# Substitutions in a nanobody directed at a cyanobacterial DUF3067 protein

A helix-borne tyrosine, offering both an aromatic face and a hydrogen-bonding hydroxyl, was the most distinctive residue of the site. It belonged to the target, a DUF3067 domain-containing protein from Cyanophyceae, which was paired with a 121-residue nanobody. All structures and binding outcomes described here were predictions, with no experimental measurements behind them.

Target sequence: MTGQELRQMLLDKWGYSYDVQFRRAQGKIFLQVMWKYLEQASFPLSEAEYQEHLDSIANYLHALGGSTQVQTFIAQTRDRPRLGKAVSIPLDLGERSSEWIL

Starting nanobody: QVQLVETGGGLVQPGGSLRLSCTASGFTFKEYIDNWVRQAPGKGLEWLSGIIQEIDISYYADSVKGRFTISRDNAKNTLYLQMNSLQPDDTAVYFCARLVPPGDLNLETYWGQGTQVTVSS

Folding the sequences together gives this model.
């Protein structure tokens, strides 16, 4: 999955280019889809900076084997990002690390 | 020239502890995942642990979870593996490996030369 594919997935699901971040909480790792998005006037990143950020996230997801987990979760969820409530996608990191590194 | 150099290997008794170090030099990328991998005599490579540098998230193979701890010292550009409760089956050559995620998903892995760990009475 590329950063552009990730962006398109967010657009297809919810209609906006939402911000995303990795987050550790309670010993677990998540990809969080935040409620702020590129199309807001107040969004702090340019489109180029946003795309570079998504490319970075997608690179880590690919290396860690998390792309399918993210795709499946977004396709199935009935939740959407909204003020004060991110969509938190649980990740099972390391599943493919031995295959990828080796 | 990029380089990874492992140190800290040696002979240790069963139940003992050892800390491995991996010092990186020549790298210019901000984004990478550092890993520890081992190869026991006559066996293939076994991935042990990884740490995502940018967000300081660590994760482990089930075989070492609870016994091994991966960490970094960014000021020294050094990766560590603290190994506790060592047993003879932990005997192996231990490698650090840096996975550099380029912007186009063309990942590159850089390897150190390895350091020998021998667990024996």

Numbering ran sequentially along each chain, without an antibody scheme, and residues are the binder's unless assigned to the target. In the starting model, E31, I33, I52 and E54 surrounded target Y60, while I55 and I57 lay against target F22. L99 and L107 of CDR3 met target W100, and framework residues L45, W47 and W111 lined the target's C-terminal stretch.

## Round 1: E31→T, Y32→T, E54→M and I57→K

In CDR1, E31 had hydrogen-bonded to target S56 and rested on target Y60, which Y32 grazed. In CDR2, E54 had hydrogen-bonded to that tyrosine, and I57 had covered target F22 and I29. The variant's predicted binding underperformed the running best, and no reliable pose emerged. Removing hydrogen-bond partners or placing a charge against a hydrophobic patch could each have contributed.

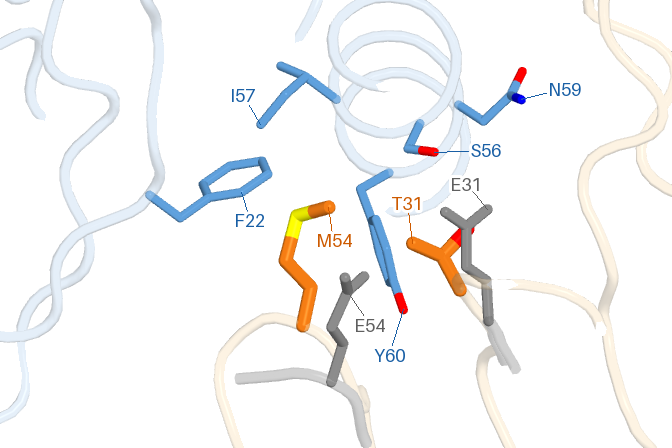
E54→M and E31→T near target F22, S56, I57, N59 and Y60, with old side chains gray, new ones orange and target residues blue. Throughout, dashed lines are the polar contacts of just the one model drawn; the description keeps to bonds found in a majority of the models.

## Round 2: D56→N

D56 of CDR2 had only brushed target R24. The change to its uncharged amide was neutral for predicted binding. N56 found no lasting partner, and L99 slipped from target W100. Any attraction between the aspartate and the arginine had probably contributed little.

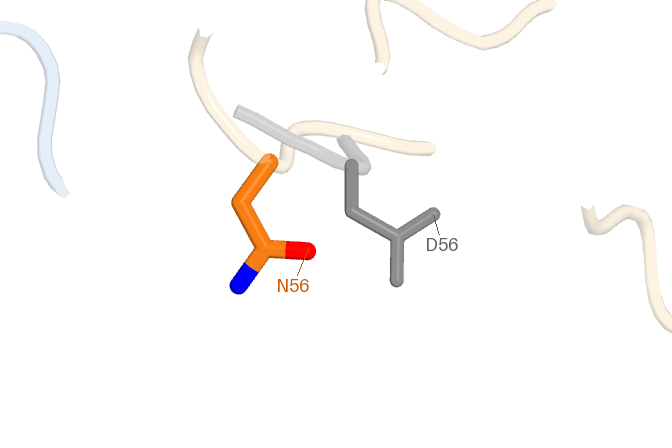
D56→N, with no target residue near enough to draw.

## Round 3: L99→Q

L99 of CDR3 had leaned on target W100. Following L99→Q, the complex showed essentially unchanged computed binding. The variant could not be placed with confidence, so the glutamine's contacts remained unknown. The result tentatively suggested that leucine was not essential here.

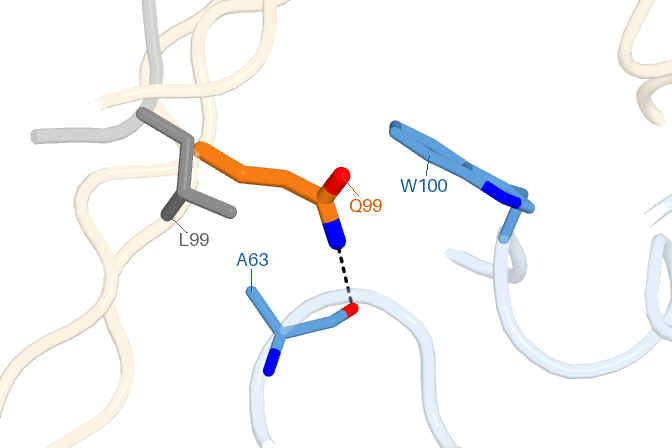
L99→Q beside target A63 and W100.

## Round 4: G103→S

G103 of CDR3 had made glancing contact with target N59. The serine variant's modelled binding paralleled the running best. S103 did not engage the target consistently, while L99 exchanged target W100 for target A63, which P101 also reached. The loop apparently accommodated a small side chain without profiting from it.

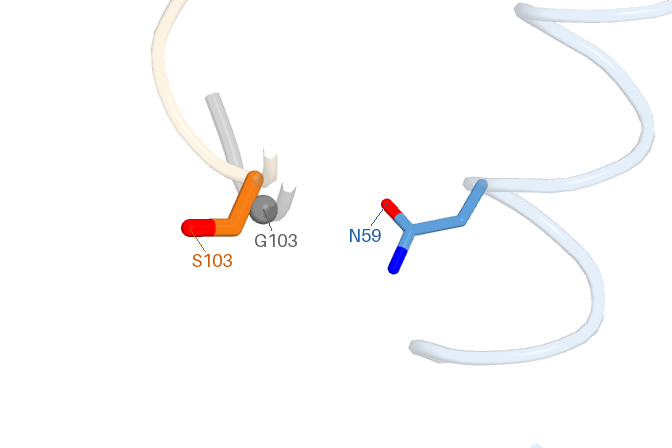
G103→S near target N59, with the old binder superimposed on the new pose.

## Round 5: E54→D, P102→L, N106→G and L107→S

E54 had hydrogen-bonded to target Y60. In CDR3, P102 had skimmed target N59, N106 had lacked a stable partner, and L107 had nestled against target H62, A63 and W100. Together the changes were neutral for predicted binding.

The shorter D54 scarcely reached target Y60, G106 grazed target H62, and neither L102 nor S107 held a contact. P101 gained target A63, but I52 and Y59 lost target L64, and W47 lost target S98. The contacts did not explain why these losses cost so little.

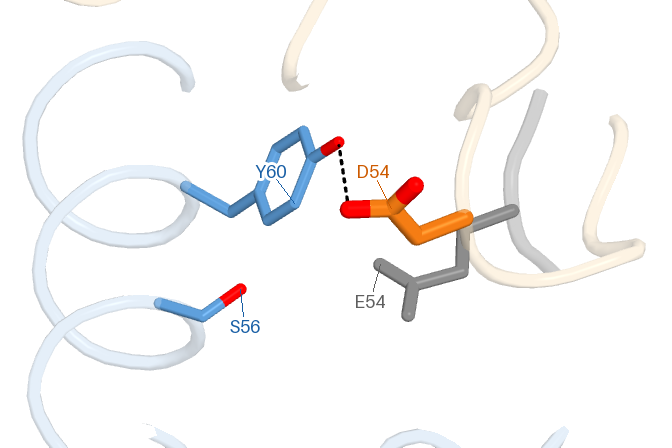
E54→D beside target S56 and Y60.

## Round 6: D56→G, P101→L, D104→N and L107→E

D56 had lightly touched target R24, as P101 had target N59. D104 had made no steady contact, whereas L107 had lain against target H62, A63 and W100. Following these substitutions, the complex showed improved predicted binding, and all four were carried forward.

L101 packed against target Y60 and A63 and formed a backbone hydrogen bond to target N59. G56 and N104 stayed unengaged, E107 merely brushed target H62, and L99 moved from target W100 to target I101. Leucine has the backbone NH that proline lacks and a longer hydrophobic reach, which plausibly suited this helix, although its contribution was not isolated.

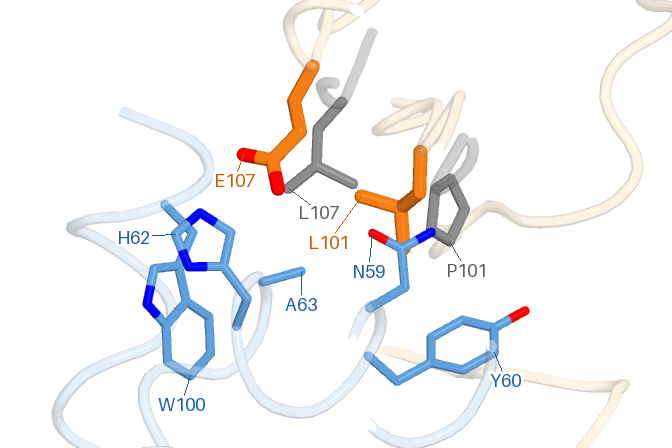
P101→L and L107→E with target N59, Y60, H62, A63 and W100.

## Round 7: Y32→F

Y32 of CDR1 had sat at the edge of target Y60. The phenylalanine variant's computed binding matched the running best, and the substitution was not retained. F32 remained equally peripheral, although L105 now touched target H62 and E107 hydrogen-bonded to it. The hydroxyl at position 32 appeared dispensable.

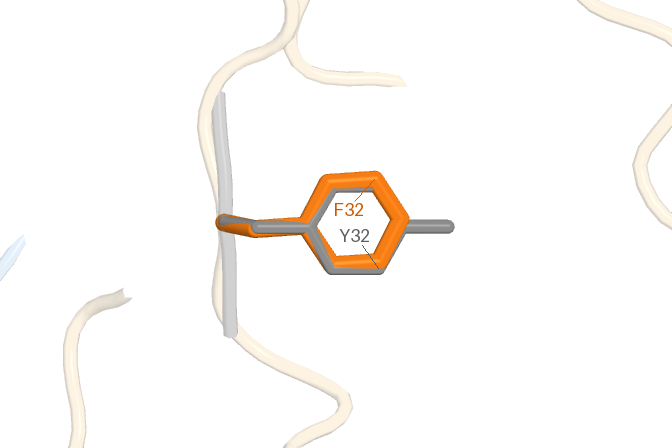
Y32→F, with no target residue within drawing range.

## Round 8: E31→Y, I55→M, I57→A and L101→V

E31 had hydrogen-bonded to target S56 and N59 and, like I55 and L101, had contacted target Y60. Both isoleucines had met target F22, with I57 also reaching target I29, while L101 had engaged target N59 and A63. The combined change hurt predicted binding and left the pose uncertain. Smaller side chains at 57 and 101 may have covered the hydrophobic surface less well, and tyrosine may have replaced the glutamate's hydrogen bonds poorly.

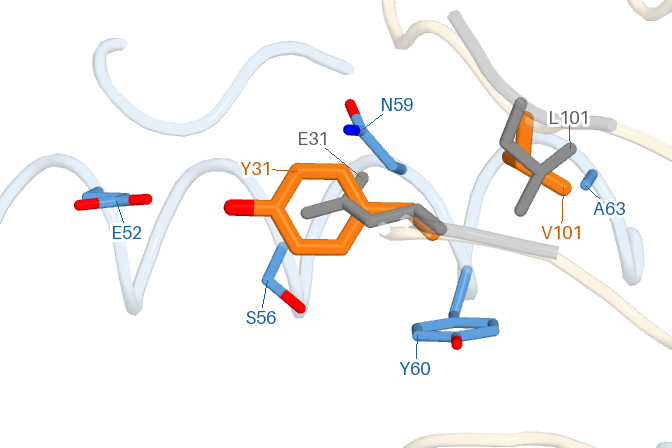
L101→V and E31→Y with target E52, S56, N59, Y60 and A63.

## Round 9: S58→T

S58 of CDR2 had been in marginal contact with target R24 and I29. Following S58→T, modelled binding was about the same, and serine stayed.

T58 hydrogen-bonded to target R24, K30 formed a salt bridge with target E52, and I33 and Y59 reached target W100. Meanwhile, E54 lost its packing against target Y60, and L99 left target I101. The gains and losses may have offset each other.

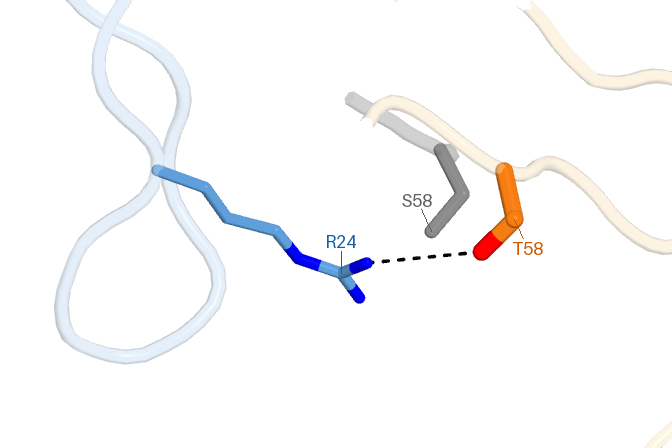
S58→T beside target R24.

## Round 10: I33→Q, I55→Y, S58→R and A97→I

I33 of CDR1 had rested on target Y60 and L64, and I55 on target F22 and Y60. S58 had grazed target R24 and I29, and A97 of CDR3 had held no regular contact. The variant's predicted binding fell below the running best.

The nanobody adopted a different pose, with Q33 hydrogen-bonded to target H62, I97 against target W100, and Y55 and R58 disengaged. A polar residue within the hydrophobic cluster, or an arginine close to target R24, might have disfavored the earlier arrangement.

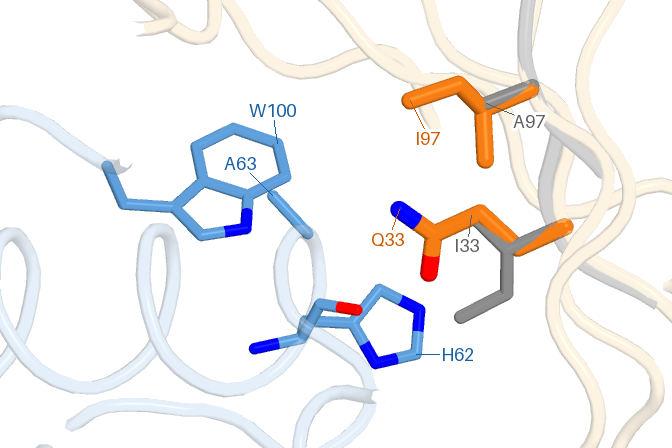
I33→Q and A97→I with target H62, A63 and W100, the old binder overlaid on the new pose.

## Round 11: I55→T, S58→A, Y59→N and L99→G

In CDR2, I55 had bridged target F22 and Y60, S58 had skimmed target R24 and I29, and Y59 had covered target L64 and S97. L99 had contacted target I101. These changes hurt predicted binding severely, and no dependable pose was obtained. Stripping nonpolar bulk from several parts of the interface was a likely cause, though no single substitution could be blamed.

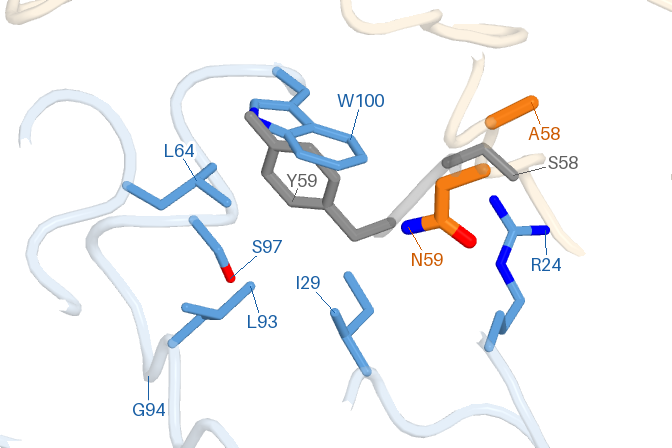
Y59→N and S58→A with target R24, I29, L64, L93, G94, S97 and W100.

## Round 12: F29→Y

F29 of CDR1 had made no persistent contact with the target. Following F29→Y, the complex showed improved computed binding, and the variant became the running best.

Y29 likewise held no contact. Elsewhere, N35 and L99 gained target W100 and L105 gained target H62, while packing was lost between L45 and target L102, E54 and target Y60, and L99 and target I101. The added hydroxyl may have acted indirectly through the shape of CDR1, but the contacts established no mechanism.

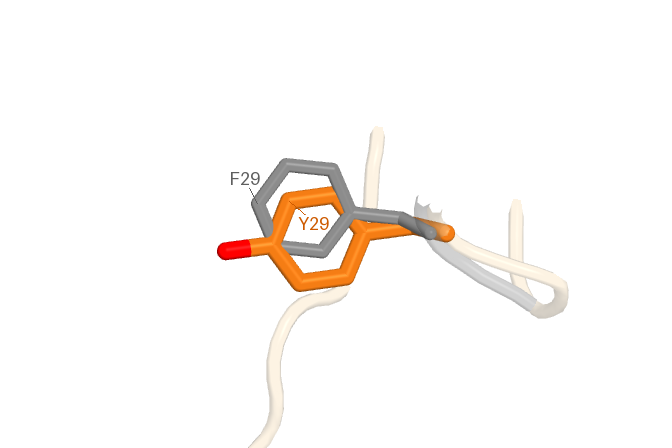
F29→Y, with no target residue close enough to appear.

## Round 13: P102→L

P102 of CDR3 had lacked a steady partner in the running best. The leucine variant outperformed that design in predicted binding and replaced it.

The binder's L102 also stayed off the target, but L105 gained contact with target T2 and a backbone hydrogen bond to target H62. E31, I55 and L101 lost packing against target S56, Y60 and A63, respectively. Removing the proline perhaps let the loop settle differently. The same substitution had belonged to a neutral set in round 5, so its benefit may have been masked there or may have required the later changes.

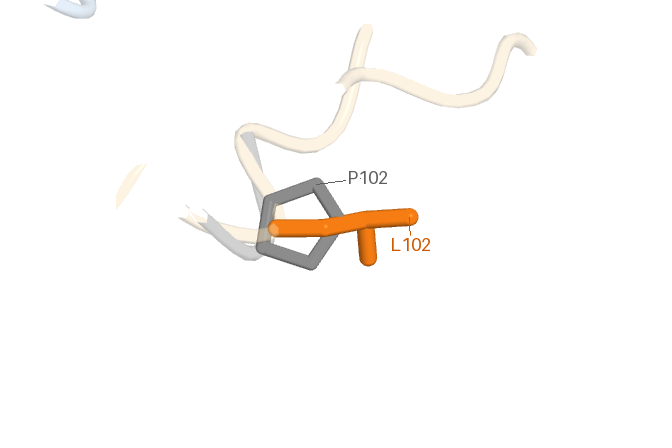
P102→L in the binder, with no target residue near enough to show.

## Round 14: A97→L

At the base of CDR3, A97 had by now come to rest on target W100. The A97→L change was neutral for modelled binding and was not kept. L97 touched the same tryptophan, suggesting that a methyl group already supplied what this position could offer.

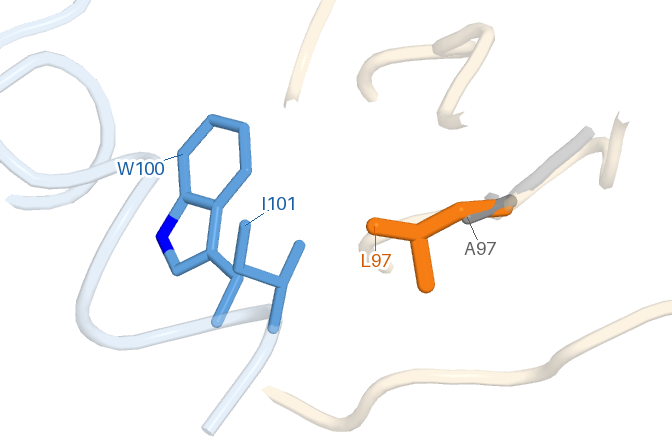
A97→L beside target W100 and I101.

## Round 15: E31→M, S58→T, L99→K and E107→Q

E31 had hydrogen-bonded to target S56 and leaned on target Y60, and S58 had hydrogen-bonded to target R24. L99 had only brushed target A63 and W100, and E107 target H62. Following these substitutions, the complex showed greatly impaired predicted binding.

M31 met target S56 and Y60 without a hydrogen bond, T58 bonded to target R24, and Q107 grazed target H62 and A63. K99 lay against target L102 and bonded to its backbone. Despite some new packing elsewhere, A97 lost target W100, W47 lost target G94, and L105 lost its bond to target H62. Since S58→T alone had been tolerated, the missing glutamate at 31 and a lysine in nonpolar surroundings were plausible, unseparated causes.

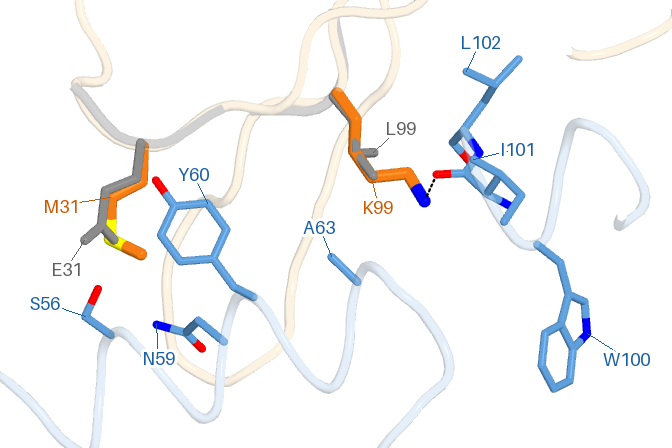
L99→K and E31→M with target S56, N59, Y60, A63, W100, I101 and L102.

## Round 16: I52→F, Y59→H, L99→D and L101→H

In CDR2, I52 had contacted target Y60 and L64, and Y59 target L64 and L93. L99 had bordered target A63 and W100, while L101 had lain on target N59 and Y60. The combined change sharply weakened predicted binding, and the model settled on no trustworthy pose. Phenylalanine may have crowded position 52, while the histidines and aspartate probably matched the largely hydrophobic surface poorly.

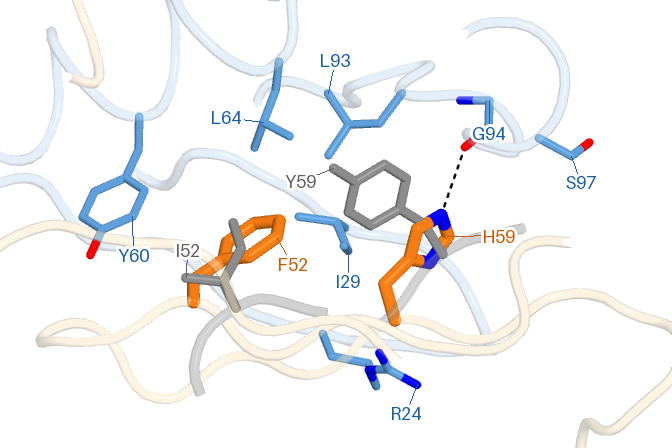
Y59→H and I52→F with target R24, I29, Y60, L64, L93, G94 and S97.

## The design carrying F29→Y, D56→G, P101→L, P102→L, D104→N and L107→E

The round 13 variant was the best overall, with far better predicted binding than the starting nanobody, although its interface was modelled with only moderate confidence.

Final nanobody: QVQLVETGGGLVQPGGSLRLSCTASGFTYKEYIDNWVRQAPGKGLEWLSGIIQEIGISYYADSVKGRFTISRDNAKNTLYLQMNSLQPDDTAVYFCARLVLLGNLNEETYWGQGTQVTVSS

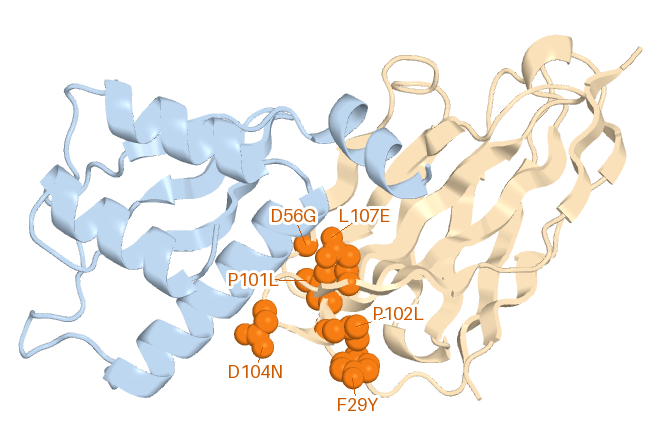
The whole final complex, with the target pale blue, the binder pale orange and side chains that differ from the start as orange spheres.

The predictions favored aliphatic side chains at 33, 52 and 101 around target Y60, flanked by E31 and E54 as hydrogen-bond partners for target S56 and Y60. The best model also kept I55 and I57 on target F22, Y59 on target L64 and L93, and a small hydroxyl residue at 58 beside target R24. N35, W47, A97 and T109 met target W100, V37 and W111 met target I101, and L105 reached target M1, T2 and H62. Away from direct contact, the predictions preferred tyrosine at 29 and leucine at 102, the only gains traced to single substitutions.

They disfavored combinations that replaced E31, shrank or polarized the hydrophobic residues at 33, 55, 57, 59 and 101, or put glycine or a charge at 99, where glutamine was tolerated. Because those warnings came from grouped substitutions, they applied most firmly to disturbing several of these positions at once.